Engineer: What is the target?

Analyst: A DUF4176 domain-containing protein from Collinsella, possibly just one domain of it. The site combines a helical face with neighbouring strands and a loop.

Engineer: Our binder is a nanobody, with each chain numbered sequentially.

Target: MIAKEDWLPVGSVVMVEGALRPLMVAGVMALDGKTNRYWDYVGVPYPEGRAGSDEGYFFDKGMVERLCQLGYLDDRGYAFQVFLEANTPAFERMRGEGRDADEGE

Starting nanobody: QVQLVESGGGLVQAGGSLRLSCTASGRTSSIFFMAWFRQAPGKEREFLATVSWGDGSTYYMDSVKGRFTISRDKGKNTVYLQMDSLKPEDTAVYYCTAFATGDTLTAYWGQGTQVTVSS

Backbone model:
Amino acid sequence: MIAKEDWLPVGSVVMVEGALRPLMVAGVMALDGKTNRYWDYVGVPYPEGRAGSDEGYFFDKGMVERLCQLGYLDDRGYAFQVFLEANTPAFERMRGEGRDADEGE
Amino acid sequence: QVQLVESGGGLVQAGGSLRLSCTASGRTSSIFFMAWFRQAPGKEREFLATVSWGDGSTYYMDSVKGRFTISRDKGKNTVYLQMDSLKPEDTAVYYCTAFATGDTLTAYWGQGTQVTVSS
Repeated sequence: MIAKEDWLPVGSVVMVEGALRPLMVAGVMALDGKTNRYWDYVGVPYPEGRAGSDEGYFFDKGMVERLCQLGYLDDRGYAFQVFLEANTPAFERMRGEGRDADEGE
Repeated sequence: QVQLVESGGGLVQAGGSLRLSCTASGRTSSIFFMAWFRQAPGKEREFLATVSWGDGSTYYMDSVKGRFTISRDKGKNTVYLQMDSLKPEDTAVYYCTAFATGDTLTAYWGQGTQVTVSS
């Protein structure tokens, strides 16, 4: 059972708040270079995927409305999930510190 | 675009110590975390410890807490794993990993270094 606070594995398909189509999780702890903002996830449209240009749809765990399909997990995937949980506090500090640094500078 | 070179593996007697090093090169400015994993023959790959590249905060799995110490030297782009009180159960290939941010978190892996603990 995957709780909403848990990291979704890459390859998961979700419905996200405000999206017109399902998104496939393509990455985690993602940086949107256009806004210099960190997000929990970046996804691509399901089912066609990336259409050439490398545009992603960024979203946080709280924006996930429905899990359509859990991504593939084997022992390597589970080990990576443990790593993600271990580094979540540092990630949250980094994205909070980055916002503070931008505004203070 | 990050390359990792591991060193320090080898044969050591139980109760002994060993220090692993892993130096990153290439686009190292994007490194977010570095970590150590291991895999023993016939066993699943196991996450051991991680260090945040920014503030140096660390995290250890219970299996190694108190015996292993992860540290980093940002100036040398190097992460270390000091392994003390080694047991035969610690015998494994040890992998250094670097997790770099860009559009998404990307993992780079070293080739691994063998650690063998004899009884």

Analyst: All structures and binding outcomes here are computed, not measured.

Engineer: One mutant combines Phe33Tyr, Ser57Thr and Thr101Ser. In CDR1, Phe33 contacts target Met29, Phe83, Asn87 and Ala90. In CDR2, Ser57 hydrogen-bonds to target Arg93, while CDR3's Thr101 grazes target Met29 and Tyr38. Is this a predicted downgrade?

Analyst: Yes, a large one. No reliable placement emerges, and the three changes cannot be judged separately here.

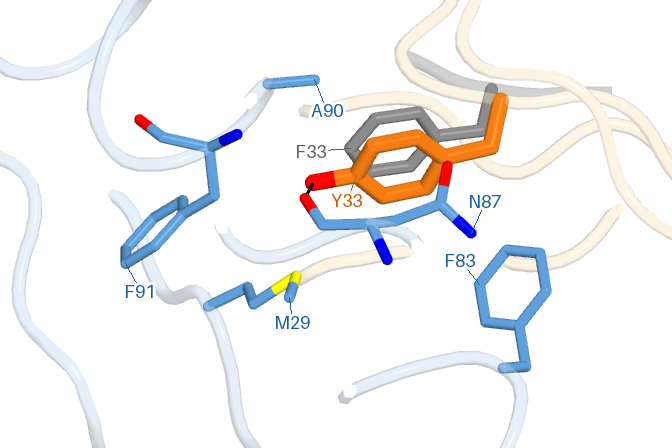
Phe33Tyr near target Met29, Phe83 and Asn87, with the old side chain gray, the new one orange and target residues blue. Here and below, any dashes link polar atoms that lie close in one sampled model; only those that persist from model to model count as bonds in the text.

Engineer: Leu105, in CDR3, makes a backbone hydrogen bond with target Val28 and rests against it and Met29. Does Leu105Val cost us predicted binding?

Analyst: Yes, heavily, and the binding arrangement becomes uncertain. Valine is shorter and branches nearer the backbone, so it may fill this hydrophobic spot poorly.

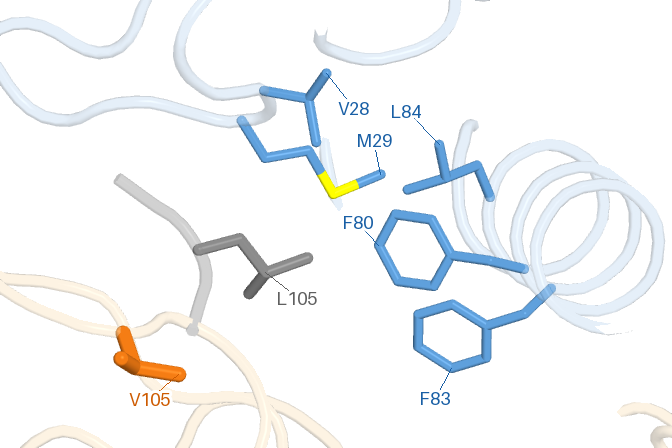
Leu105Val, overlaid on the earlier pose, near target Val28, Met29 and Phe80.

Engineer: What verdict would you give Leu105Trp, replacing that same leucine beside target Val28 and Met29?

Analyst: Very unfavourable; predicted binding drops sharply, without a dependable pose. The large, rigid ring may not fit where leucine does.

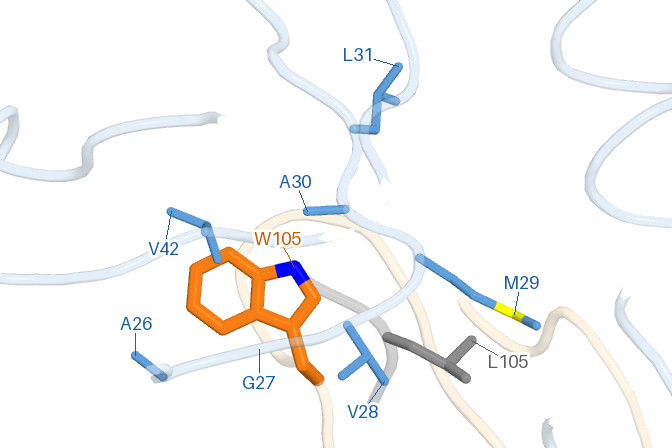
Leu105Trp near target Val28, Met29 and Ala30.

Engineer: Take Phe33Ile, Tyr59Arg and Leu105His. Phe33 and Leu105 both touch target Met29, and CDR2's Tyr59 lies against target Ala86. Better, worse or the same?

Analyst: Predicted to be far worse, with no settled placement. Losing two aromatic rings while adding polarity could disrupt hydrophobic packing, but no change is isolated.

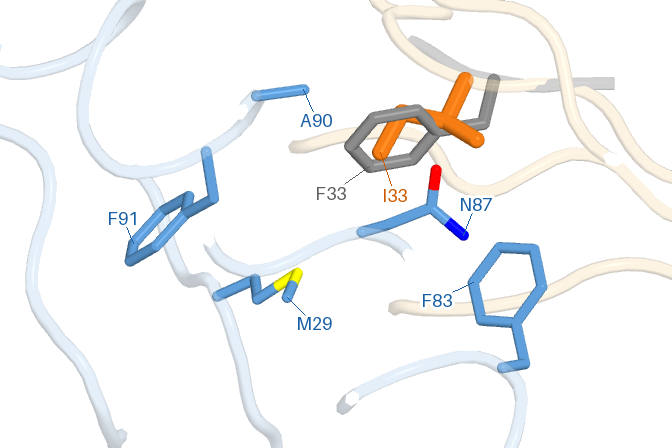
Phe33Ile near target Met29, Phe83 and Asn87.

Engineer: Consider Phe33Tyr, Phe99Val and Leu105Ile. Phe99, in CDR3, meets target Phe80 and Phe83, while the other two share target Met29. Should we expect a downgrade?

Analyst: Yes, a steep predicted one, with the pose unresolved. Valine probably cannot reproduce the aromatic packing at 99, though either companion change could be responsible.

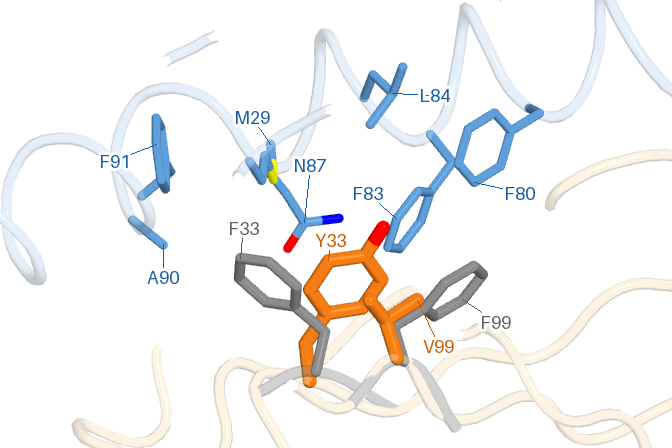
Phe33Tyr and Phe99Val, overlaid on the earlier pose, near target Met29, Phe80 and Phe83.

Engineer: In CDR2, Thr50 touches target Phe83 and hydrogen-bonds to Asn87, and Ser52 brushes target Ala90. Do Thr50Leu and Ser52Gln, with Phe99Tyr beside target Phe80 and Phe83, cost anything?

Analyst: Yes, much predicted binding is lost, and no trustworthy pose remains. Leucine cannot make threonine's side-chain hydrogen bond, and all three replacements are larger, so either lost bonding or crowding might contribute.

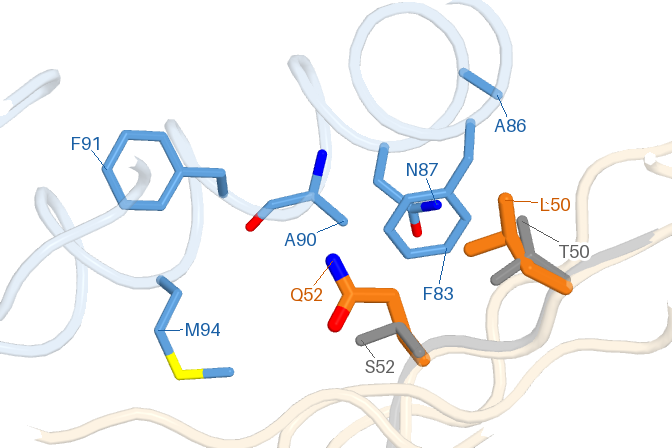
Thr50Leu and Ser52Gln, overlaid on the earlier pose, near target Phe83, Asn87 and Ala90.

Engineer: CDR1's Phe32 leans on target Phe91 and Met94. Your verdict on Phe32Val?

Analyst: Favourable; predicted binding rises, and this becomes the running best. Val32 keeps only target Met94, while binder Phe33 now reaches target Phe91. The smaller residue may let its neighbour settle in.

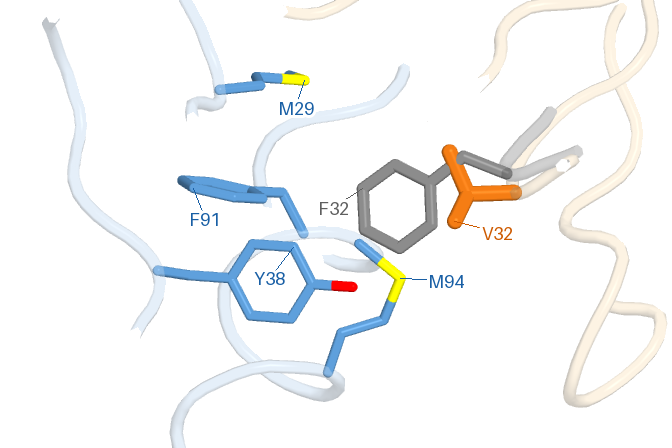
Phe32Val near target Phe91 and Met94.

Engineer: Phe33 now touches target Met29, Phe83, Asn87, Ala90 and Phe91. How does Phe33Tyr alone compare with the running best?

Analyst: Far worse in the prediction, with no credible placement. The added hydroxyl may be crowded or lack a partner in these largely hydrophobic surroundings. It could also account for the earlier losses in mutants containing it.

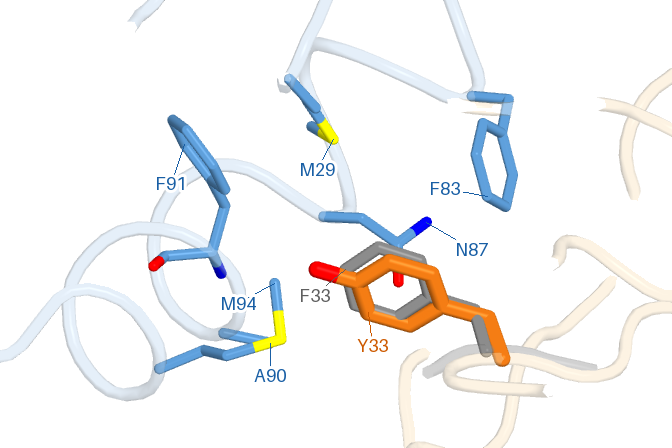
Phe33Tyr near target Met29, Phe83 and Phe91.

Engineer: CDR3's Gly102 forms a backbone hydrogen bond with target Leu31. Is Gly102Asn a downgrade?

Analyst: No, essentially a lateral move as modelled, so the running best stays. Asn102 only skims target Leu31, but binder Asp103 takes over the backbone bond and Thr101 bonds to target Met29's backbone. Binder Phe33 loses target Phe91, and Ala35 loses target Phe83. The gains and losses seem to cancel.

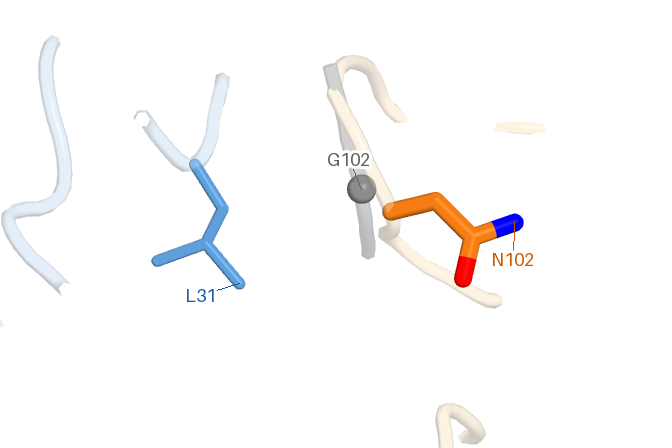
Gly102Asn near target Leu31.

Engineer: Thr104, in CDR3, sits against target Gly27 and hydrogen-bonds to target Val28's backbone. Does Thr104Ala cost us binding?

Analyst: No, it gains predicted binding and joins Val32 in the running best. Ala104 keeps the Gly27 contact without the hydrogen bond. Perhaps a snug fit against the strand matters more than that bond.

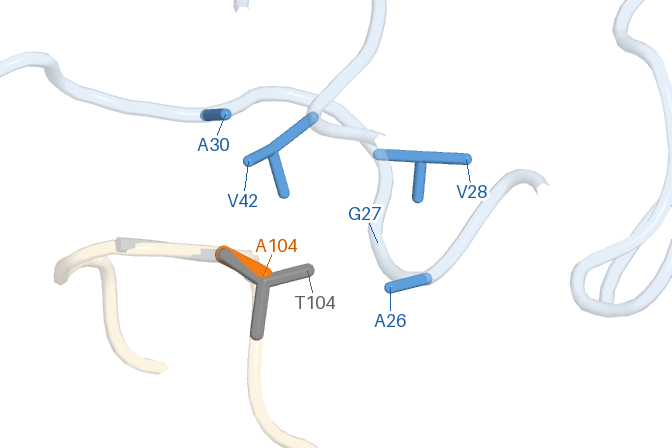
Thr104Ala near target Gly27 and Val28.

Engineer: What is your verdict on Ala104Val, at that contact with target Gly27?

Analyst: Unfavourable; predicted binding falls. Val104 still touches Gly27, and binder Thr101 gains a bond to target Met29's backbone, so the contacts don't explain it. Valine and threonine both branch near the backbone and both trail alanine, suggesting limited room.

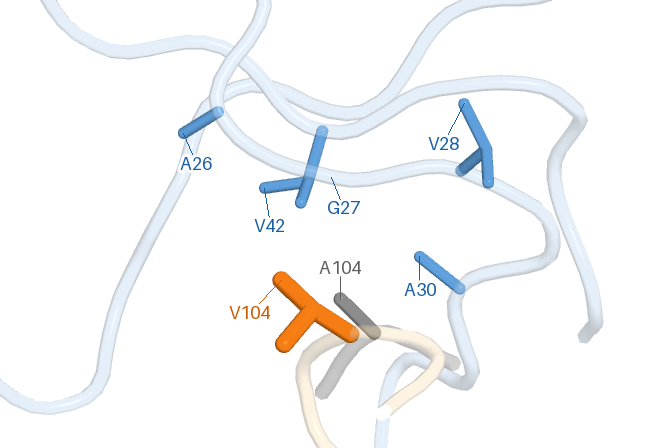
Ala104Val near target Gly27, Val28 and Ala30.

Engineer: Thr101 has only glancing contact with target Met29, Leu31 and Tyr38. Is Thr101Tyr better, worse or the same?

Analyst: Worse, by prediction. Tyr101 bonds to target Met29's backbone and presses against Met29, Ala30, Leu31 and Tyr38, while binder Phe33 gains target Met94. However, binder Gly102 loses its bond to target Leu31, and Leu105 loses its packing with target Val28 and Phe80. The ring may gain contacts at the rest of the loop's expense.

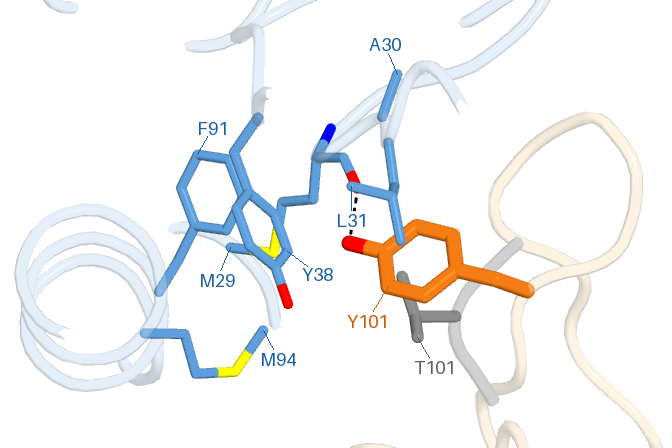
Thr101Tyr near target Met29, Leu31 and Tyr38.

Engineer: In the running best, Leu105 bonds to target Val28's backbone and touches Val28, Met29 and Phe80. Is Leu105Arg a downgrade?

Analyst: Yes, a predicted downgrade. The pose shifts, and Arg105 touches target Ala30 instead. Binder Phe99 gains target Met29 and Ala107 gains target Phe80, but Gly102 and Ala104 lose their holds on target Leu31 and Gly27. A long, charged side chain probably suits leucine's hydrophobic seat poorly.

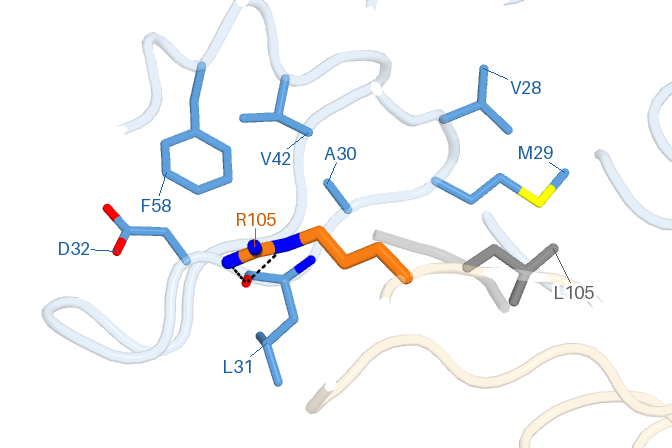
Leu105Arg near target Val28, Met29 and Ala30.

Engineer: Now Thr101Gln, Gly102Glu and Asp103Gly together. Thr101 lightly touches target Met29, Leu31 and Tyr38, and Gly102 bonds to target Leu31's backbone. Asp103 grazes target Ala30, Leu31, Val42, Arg50 and Phe58. Is there a cost?

Analyst: No, predicted binding improves, and all three enter the running best. Gln101 bonds to target Met29's backbone and rests on Leu31, and Gly103 takes over the backbone bond with target Leu31. Glu102 has no lasting contact, and Val32 loses target Met94. Moving the flexible glycine may help the loop follow the strand, but the credit belongs to the group.

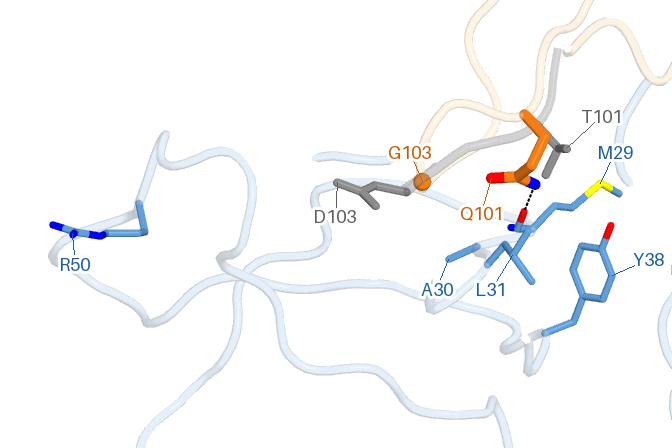
Asp103Gly and Thr101Gln near target Met29, Ala30 and Leu31.

Engineer: Leu105 still holds target Val28, Met29 and Phe80. What verdict for Leu105Ile?

Analyst: Unfavourable; modelled binding declines. Ile105 keeps the backbone bond and the Met29 contact, but its side chain loses Val28 and Phe80. Binder Val32 regains target Met94. As the two residues are isomers, shape is the likely difference.

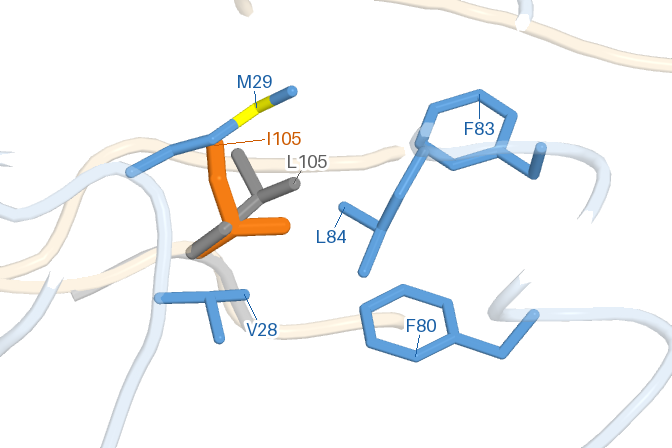
Leu105Ile near target Val28, Met29 and Phe80.

Engineer: And Leu105Met, amid the same three target residues: better, worse or the same?

Analyst: Predicted to be far worse. Met105 retains the backbone bond and touches target Val28 and Met29, but misses Phe80. Leucine's forked tip may fit best, though the contacts don't explain so large a drop.

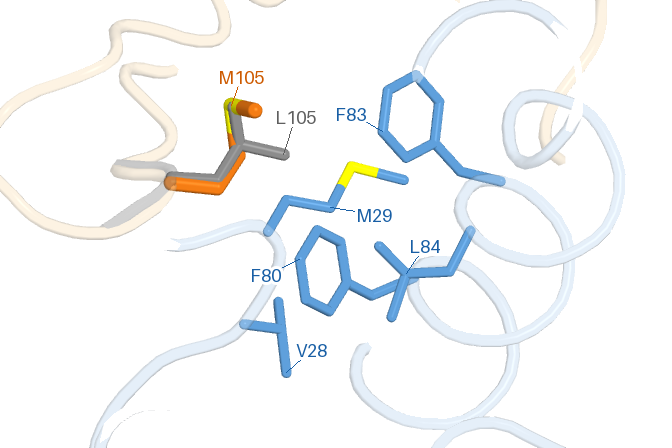
Leu105Met near target Val28, Met29 and Phe80.

Engineer: Which design is best overall?

Analyst: The one carrying Phe32Val, Thr101Gln, Gly102Glu, Asp103Gly and Thr104Ala. It is predicted to bind far better than the start, with a confidently modelled interface.

Final nanobody: QVQLVESGGGLVQAGGSLRLSCTASGRTSSIVFMAWFRQAPGKEREFLATVSWGDGSTYYMDSVKGRFTISRDKGKNTVYLQMDSLKPEDTAVYYCTAFAQEGALTAYWGQGTQVTVSS

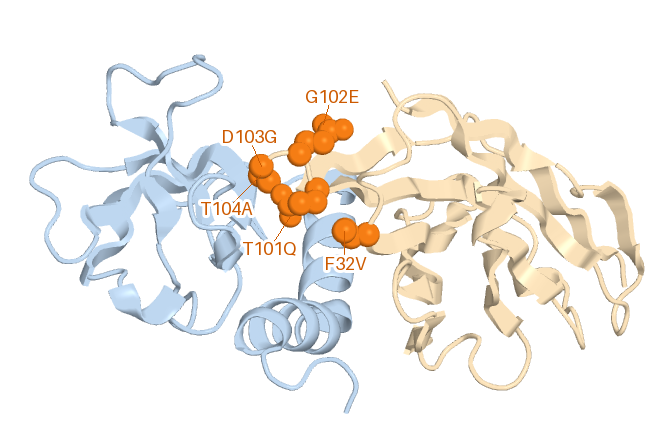
The final complex, with the target pale blue, the binder pale orange and side chains differing from the start as orange spheres.

Engineer: So what does this target want from a binder?

Analyst: The predictions favour hydrophobic cover for the helical face. Binder Phe33 and Phe99, with framework Phe37 and Phe47, surround target Phe83, while Thr50 and Ser57 hydrogen-bond to target Asn87 and Arg93. Of these, only Phe33 is changed alone, so the others' roles rest mainly on modelled contacts.

Along the strands, they favour a CDR3 that hydrogen-bonds to the target's backbone: Gln101 to Met29, Gly103 to Leu31 and Leu105 to Val28. Position 105 prefers leucine, which also reaches target Phe80, over every replacement tried. Position 104 prefers small alanine, and 32 prefers valine to phenylalanine. The predictions argue against tyrosine at 33 or 101, branched residues at 104, and extra contacts that loosen the rest of CDR3.